# Fitting a minibinder to a YHS domain protein

The surface covered by this binder lies on a YHS domain protein from Pseudomonadota. It is built from helices and the adjoining strand and loop segments, and it presents a patch of aromatic side chains, with arginines and small polar residues around them.

Target sequence: MKRMNWWRAAVLVAGLAWSLGAMADGRIFTREGLAIGGTDPVAYFTEGRPVEGSPDYQLEWGDATWQFASAEHRDRFAADPEAYAPQYGGWCAWAAARGEAASTVPEAWKIVDDKLYLNYSRFIQWRWERDIPGFIEAADAHWPDIFEK

Starting binder, 69 residues: QELTPAEFREQYRLARARAERVSAGNPRLRRRLFRMLDRILELADQDEEPPDSMEELQWEMIRAEAEQQ

Folding the sequences together gives this model.
Amino acid sequence: MKRMNWWRAAVLVAGLAWSLGAMADGRIFTREGLAIGGTDPVAYFTEGRPVEGSPDYQLEWGDATWQFASAEHRDRFAADPEAYAPQYGGWCAWAAARGEAASTVPEAWKIVDDKLYLNYSRFIQWRWERDIPGFIEAADAHWPDIFEK
Amino acid sequence: QELTPAEFREQYRLARARAERVSAGNPRLRRRLFRMLDRILELADQDEEPPDSMEELQWEMIRAEAEQQ
């Protein structure tokens, strides 16, 4: 069966346009060359805690190297990256609400409506949790444009 | 809702450790961050506004990290 070449070409052109916006200014947060510092993003959903990934289980996505605690977690992510990748490229959700990019730590996290959010520190996590809907709405309005400066 | 005194002490301890890392090799930044940390302790002894001063410290560390990149 012939693949939808027309579909793929149209998506590539449209994807290129908004991907350049997301890819040029919506970068994945990396630390030491690893997305979210090498923490397994799938483990937040399956285990409810940060778990360090292994260089044995890696995947390239969004121009960043992701690490996972197992081949199963890597394969889950590969099948549907947007289901597990943290919002705002893994940058601080609290800072994104102000239109700013800030790093995150693995232990400052929460899943809200099946989406993973990371924050700069546990203190910032606590501050963010005082108005989760408000911070999400504001950050959604800024993302991915927080890097367009 | 509000941080308990025990929760605040833990957050202060974590913030102090991060300030050490962020200001490594930068004596001027270190003096600024630790002056802010000392002020946070003074406020905690006097009233219930330390969360706002802690947030200011977090922003200063965020800004400093952004300049290092």

All structures and binding changes described here were predicted by computation, and none was observed in an experiment.

In the starting design, binder helix 3 made most of the interface, running across the target's Trp94, Tyr120, Phe123 and Arg127. Helix 1 also reached the target's Tyr120 and Phe123, while the binder's N-terminal loop lay against target Phe123 and Trp126. Each round mutated the running best and was compared with it.

## Round 1: Q58N

Shortening binder Gln58 in helix 3 to asparagine was predicted to be strongly deleterious. The glutamine had nestled among the target's Tyr120, Phe123 and Ile124 and hydrogen-bonded to its Ser121. The variant could not be placed reliably on the target. Asparagine keeps the amide but is one methylene shorter, so it may have fallen short of the serine while filling the site less well.

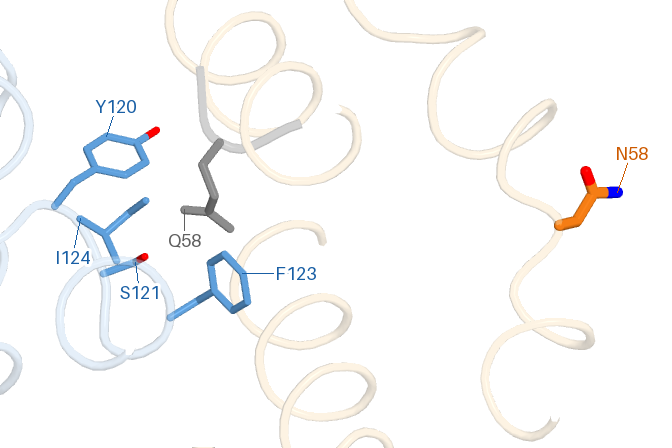
Q58N laid onto the earlier design's pose, with the old side chain in gray, the new one in orange, and target Tyr120, Ser121, Phe123 and Ile124 in blue. Here and below, any dashes link polar atoms that lie close in one sampled model; the discussion ignores those that don't recur across predictions.

## Round 2: Q11D and R18H

With Q11D and R18H together in helix 1, the design was predicted to bind far worse. Binder Gln11 had rested against target Arg122 and Phe123, hydrogen-bonding to the latter's backbone. Binder Arg18 had hydrogen-bonded to target Ser103 and to both the side chain and backbone of Tyr120. No dependable complex emerged. Both replacements are shorter and may have lacked the necessary reach, but their effects could not be separated.

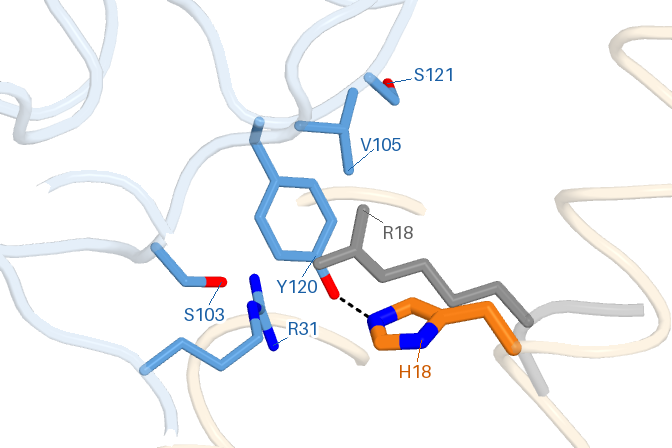
R18H with target Arg31, Ser103, Val105, Tyr120 and Ser121.

## Round 3: E55L

E55L, in helix 3, was predicted to be very harmful. Binder Glu55 had lain against the target's Trp94 and formed a salt bridge with its Arg127. With leucine there, the binding mode became uncertain. Leucine can offer nonpolar surface to a tryptophan but cannot pair with an arginine, which suggests that the charge mattered.

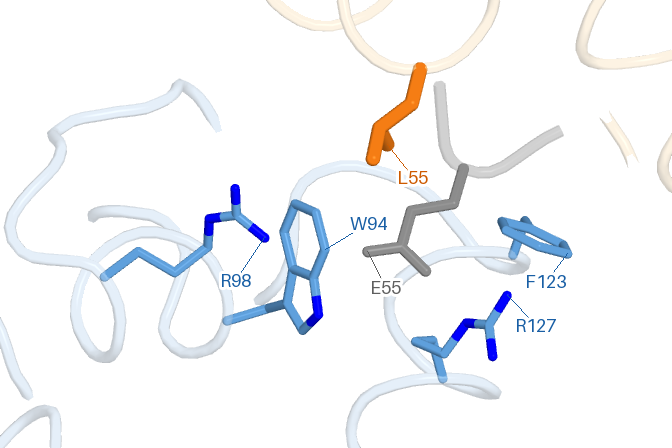
E55L laid onto the earlier design's pose, beside target Trp94, Arg98, Phe123 and Arg127.

## Round 4: E55R

Reversing the same residue's charge with E55R was predicted to be strongly deleterious. The model found no convincing arrangement for the complex. Besides removing the acidic partner of target Arg127, the mutation would bring a positive charge near that residue and target Arg98, so repulsion plausibly contributed.

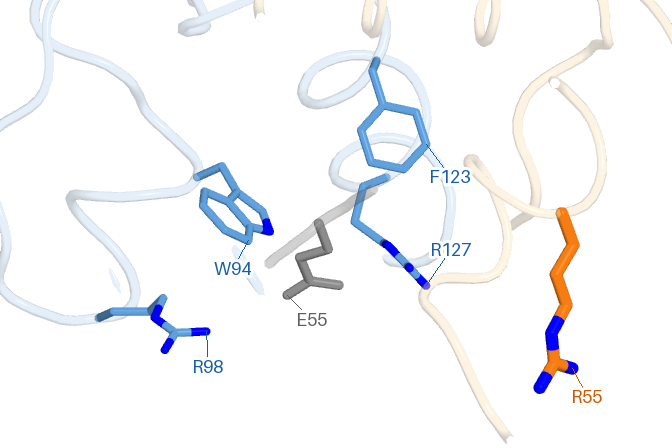
E55R superimposed on the earlier design's pose, with target Trp94, Arg98, Phe123 and Arg127.

## Round 5: M61E

The helix 3 variant M61E was predicted to bind much worse. Binder Met61 had leaned on target Tyr120, the kind of aromatic contact that suits a flexible, sulfur-containing side chain. The variant had no well-defined position on the target. A carboxylate is costly to strip of water and was probably a poor neighbor for the ring.

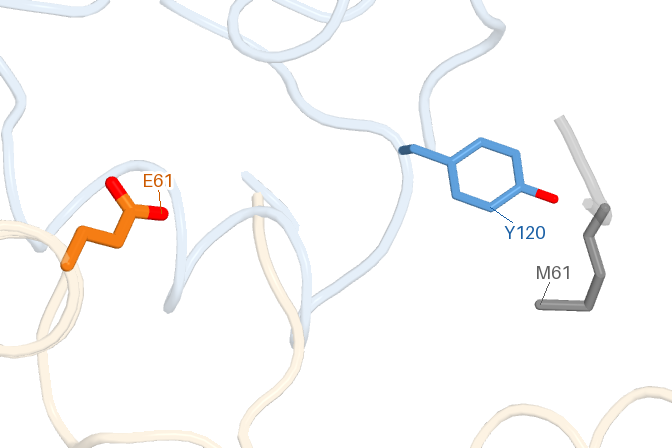
M61E laid onto the earlier design's pose, next to target Tyr120.

## Round 6: E2D

In the N-terminal loop, E2D was predicted to be very harmful. Binder Glu2 had only grazed target Trp126, and aspartate preserves its charge, yet the variant could not be positioned with confidence. The contacts do not explain so large an effect.

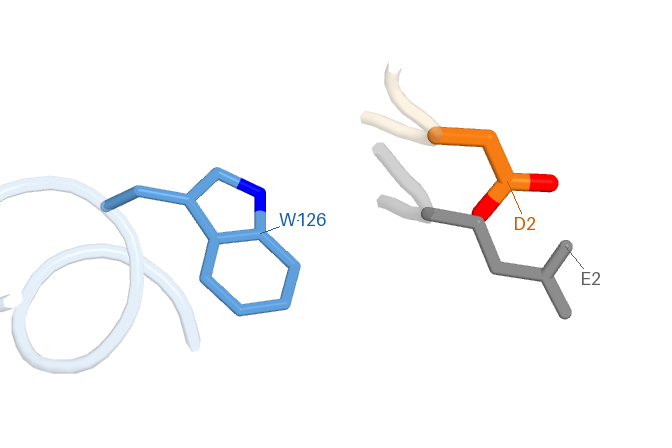
E2D superimposed on the earlier design's pose, near target Trp126.

## Round 7: R18L

Replacing binder Arg18 in helix 1 with leucine was predicted to be strongly deleterious. Leucine still touched target Tyr120, but the hydrogen bonds to that residue and to target Ser103 were gone. The binder shifted, and its Met61 lost contact with the tyrosine. Although the mutation removed a positive charge close to target Arg31, the arginine's hydrogen bonds were apparently worth more than that relief.

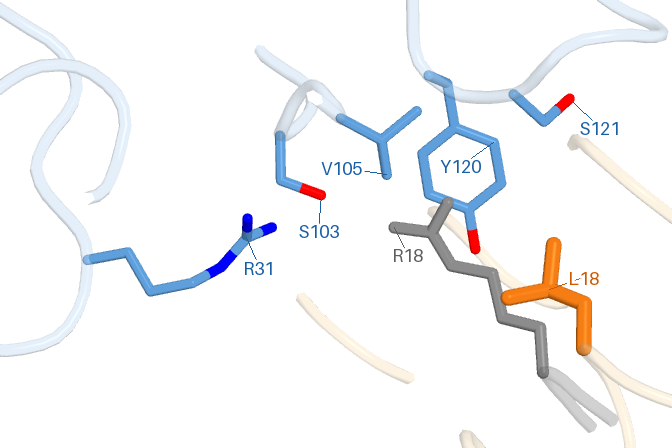
R18L with target Arg31, Ser103, Val105, Tyr120 and Ser121.

## Round 8: D47G and Q69R

The combination of D47G, in the loop before helix 3, and Q69R, at the C-terminus, was predicted to be beneficial. Binder position 47 made no lasting contact with the target as either aspartate or glycine. Binder Gln69 had made none either, but Arg69 lay against target Trp91 and hydrogen-bonded to the backbone of target Ala101.

Arginine suits such a site because it is long, and its flat guanidinium group can rest on an aromatic ring while donating hydrogen bonds. This extension of the interface is the likelier source of the gain, though glycine may also have eased the loop's conformation. Both mutations were carried forward in the new running best.

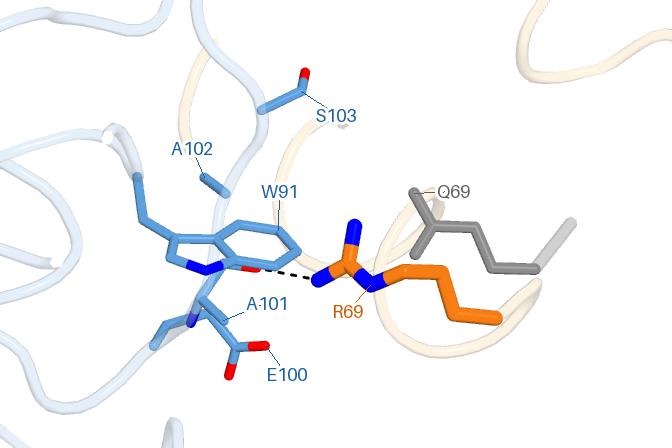
Q69R with target Trp91, Glu100, Ala101, Ala102 and Ser103.

## Round 9: E55R

Introduced into the new running best, E55R was predicted to be very harmful. In this background, binder Glu55 had touched target Trp94 and formed salt bridges with both Arg98 and Arg127 of the target. The variant again lacked a reliable binding mode, consistent with a positive charge being unwelcome between those arginines.

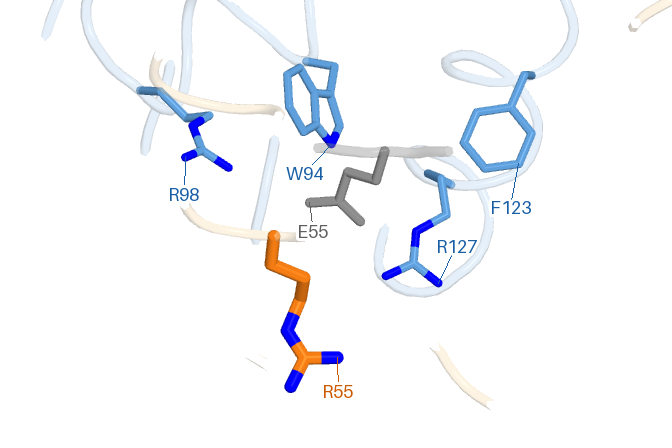
E55R laid onto the earlier design's pose, among target Trp94, Arg98, Phe123 and Arg127.

## Round 10: E55F

With E55F at the same helix 3 position, the design was predicted to bind far worse. No trustworthy complex was obtained. A phenyl ring might in principle pair with target Trp94, but it cannot replace the salt bridges. Aliphatic, basic and aromatic replacements had now all fared badly, and the missing carboxylate was the simplest shared explanation.

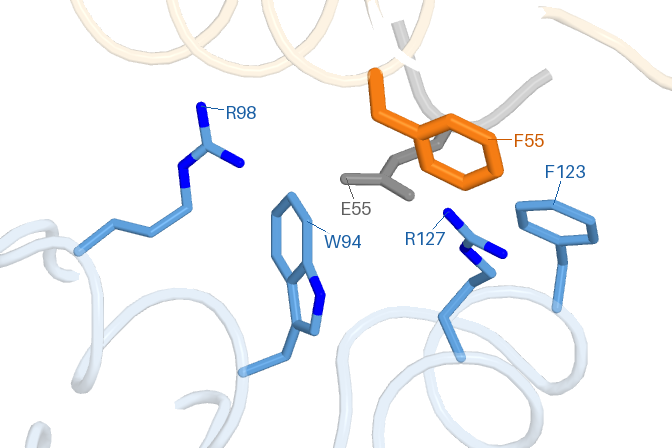
E55F superimposed on the earlier design's pose, with target Trp94, Arg98, Phe123 and Arg127.

## Round 11: R18I and M54L

Pairing R18I in helix 1 with M54L in helix 3 was predicted to be strongly deleterious. Binder Arg18 had held target Tyr120 through packing and hydrogen bonds, while binder Met54 had rested on target Phe123. The variant's placement was uncertain. An isoleucine side chain cannot hydrogen-bond, so the result echoed R18L, although the branched leucine at 54 may also have fitted poorly.

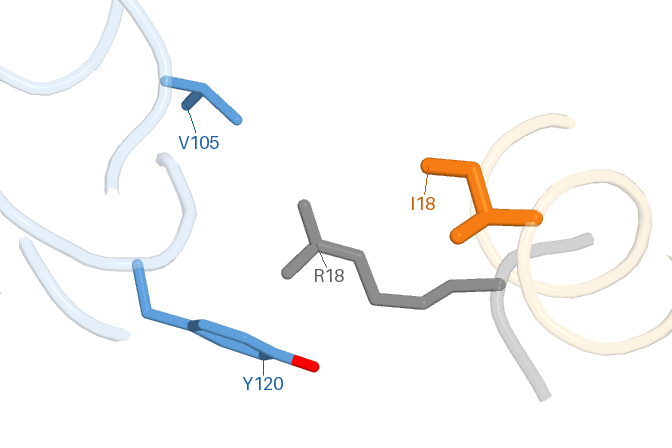
R18I laid onto the earlier design's pose, beside target Val105 and Tyr120.

## Round 12: Q58M

Q58M, in helix 3, was predicted to be very harmful. The model could not settle on a bound arrangement. Methionine has roughly glutamine's reach and might suit the target's Tyr120, Phe123 and Ile124, but it lacks the amide that bonded to target Ser121. Together with Q58N, this suggested that the site needs both length and a polar tip.

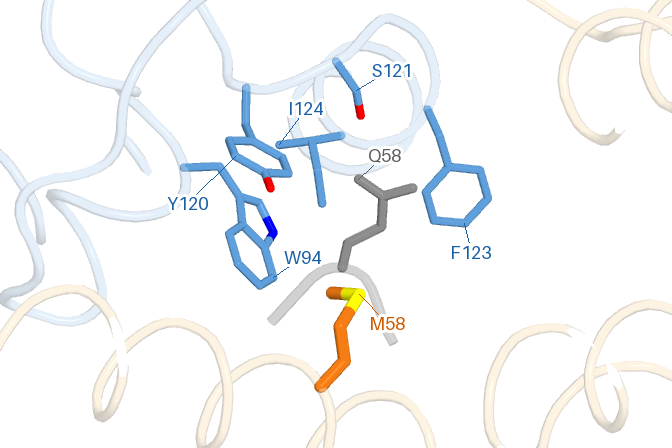
Q58M superimposed on the earlier design's pose, with target Trp94, Tyr120, Ser121, Phe123 and Ile124.

## Round 13: Q58H and E60A

The design carrying Q58H and E60A, both in helix 3, was predicted to bind worse, though the loss was less severe than for the other position 58 variants. Binder His58 preserved the packing against target Tyr120, Phe123 and Ile124 and the hydrogen bond to target Ser121, which may explain the milder loss. Binder position 60 had no persistent target contact before or after.

Elsewhere, binder Trp59 gained a contact with target Ala95, and binder Arg63 a salt bridge with target Glu100. The contacts therefore do not account for the decline, and either mutation could have caused it. Neither was kept.

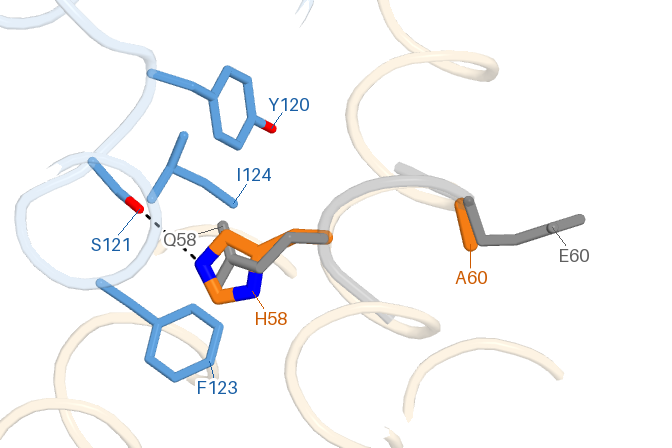
The Q58H and E60A variant with target Tyr120, Ser121, Phe123 and Ile124.

## Round 14: W59H and E65F

Together, the helix 3 mutations W59H and E65F were predicted to be strongly deleterious. Binder Trp59 had spread across target Trp94, Arg98 and Glu100, and binder Glu65 had hydrogen-bonded to target Ser103 and Tyr120. The variant yielded no dependable complex. Histidine covers less surface than tryptophan, and phenylalanine cannot replace a carboxylate's bonds to hydroxyl groups, so either change or both may have been responsible.

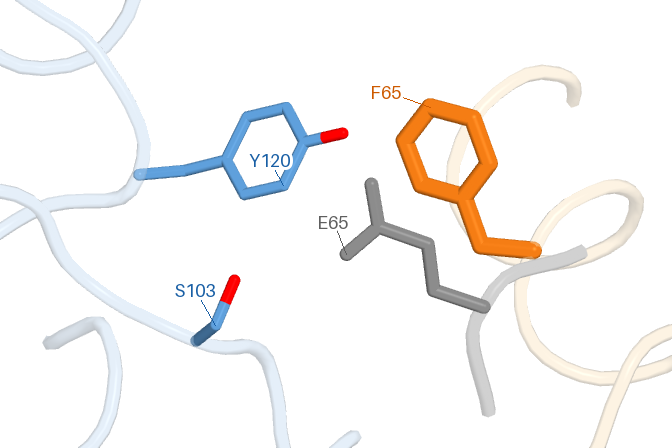
E65F laid onto the earlier design's pose, next to target Ser103 and Tyr120.

## Round 15: L3W and R18Y

With L3W in the N-terminal loop and R18Y in helix 1, the design was predicted to bind much worse. Binder Leu3 had been tucked against target Phe123 and Trp126, and binder Arg18 bonded to target Tyr120. How the variant would sit was unresolved. Tryptophan may have been too bulky, and tyrosine probably could not reproduce arginine's hydrogen-bond geometry, but neither was tested alone.

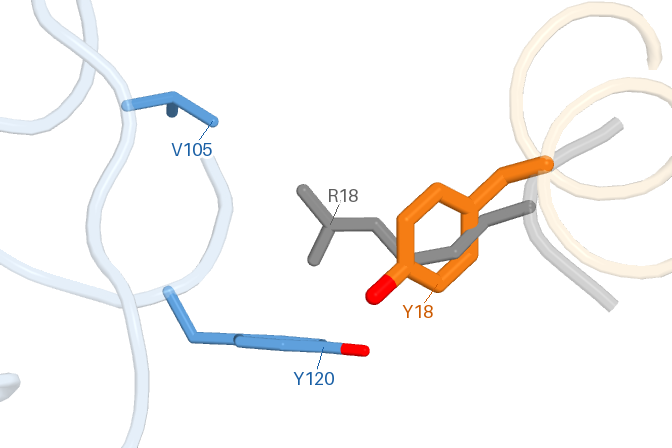
R18Y superimposed on the earlier design's pose, with target Val105 and Tyr120.

## Round 16: F8L and R69Q

F8L in helix 1, combined with the C-terminal reversion R69Q, was predicted to be very harmful. Binder position 8 had no consistent target contact with either side chain. Restoring glutamine at 69 removed the contacts with target Trp91 and Ala101, and binder Ile62 also lost its contact with target Trp94. This fitted a useful role for binder Arg69 without proving it, since shrinking Phe8 could have disturbed the binder's own packing.

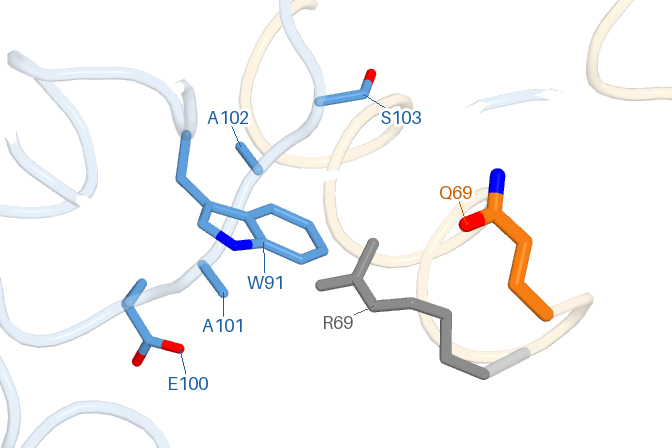
R69Q with target Trp91, Glu100, Ala101, Ala102 and Ser103.

## Round 17: P51A

P51A, near the start of helix 3, was predicted to be helpful. In the running best, binder Pro51 had rested only on target Trp126. Alanine kept that contact, touched target Phe123 and made a hydrogen bond through its own backbone to target Arg127. Proline had made the latter interactions in the starting design, so alanine combined contacts previously seen separately. Removing the ring may have let this end of the helix settle more comfortably. The mutation was kept.

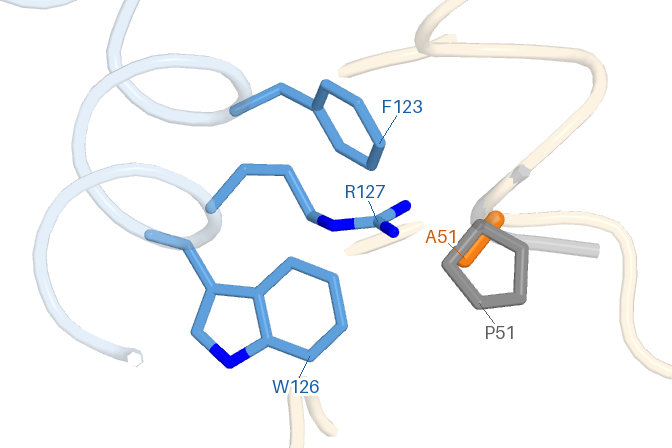
P51A with target Phe123, Trp126 and Arg127.

## The final design

The best design overall carried D47G, P51A and Q69R. It was predicted to bind far better than the starting design, and its interface was modelled with confidence.

Final sequence: QELTPAEFREQYRLARARAERVSAGNPRLRRRLFRMLDRILELADQGEEPADSMEELQWEMIRAEAEQR

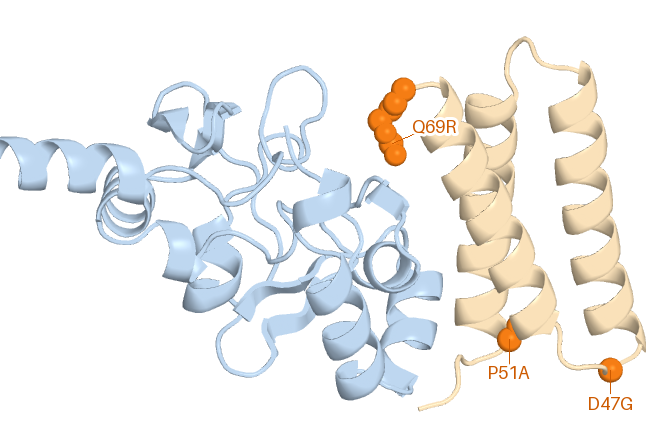
The whole final complex, with the target in pale blue, the binder in pale orange, and the side chains that differ from the start as orange spheres.

## What this target wants from a binder

The predictions favored a helix that covers the target's aromatic patch while supplying well-placed polar partners. Binder position 55 was best as glutamate, facing target Arg98 and Arg127. Position 58 was best as glutamine, which reached target Ser121 from among hydrophobic neighbors. On helix 1, position 18 favored arginine, hydrogen-bonded to target Tyr120. The binder's Met61 and Glu65 also surrounded that tyrosine, supplying nonpolar contact and a hydrogen-bond acceptor, respectively.

Hydrophobic side chains covered much of the rest: the binder's Leu3, Phe8 and Met54 met target Phe123 in the final model, and its Trp59 and Ile62 met target Trp94. Like binder Glu65, these were never mutated alone, so their individual requirements are less certain. At the edges, the predictions favored a small alanine over proline at 51 and probably an arginine at 69 to reach target Trp91, although that gain came together with glycine at 47.

The changes to avoid, according to the predictions, were removing or reversing the charge at binder position 55, shortening Gln58 or making it nonpolar, placing an acid at 61, and trading Arg18 for a hydrophobic residue. Even the conservative E2D was strongly disfavored, so a residue with little visible contact should not be assumed free to change.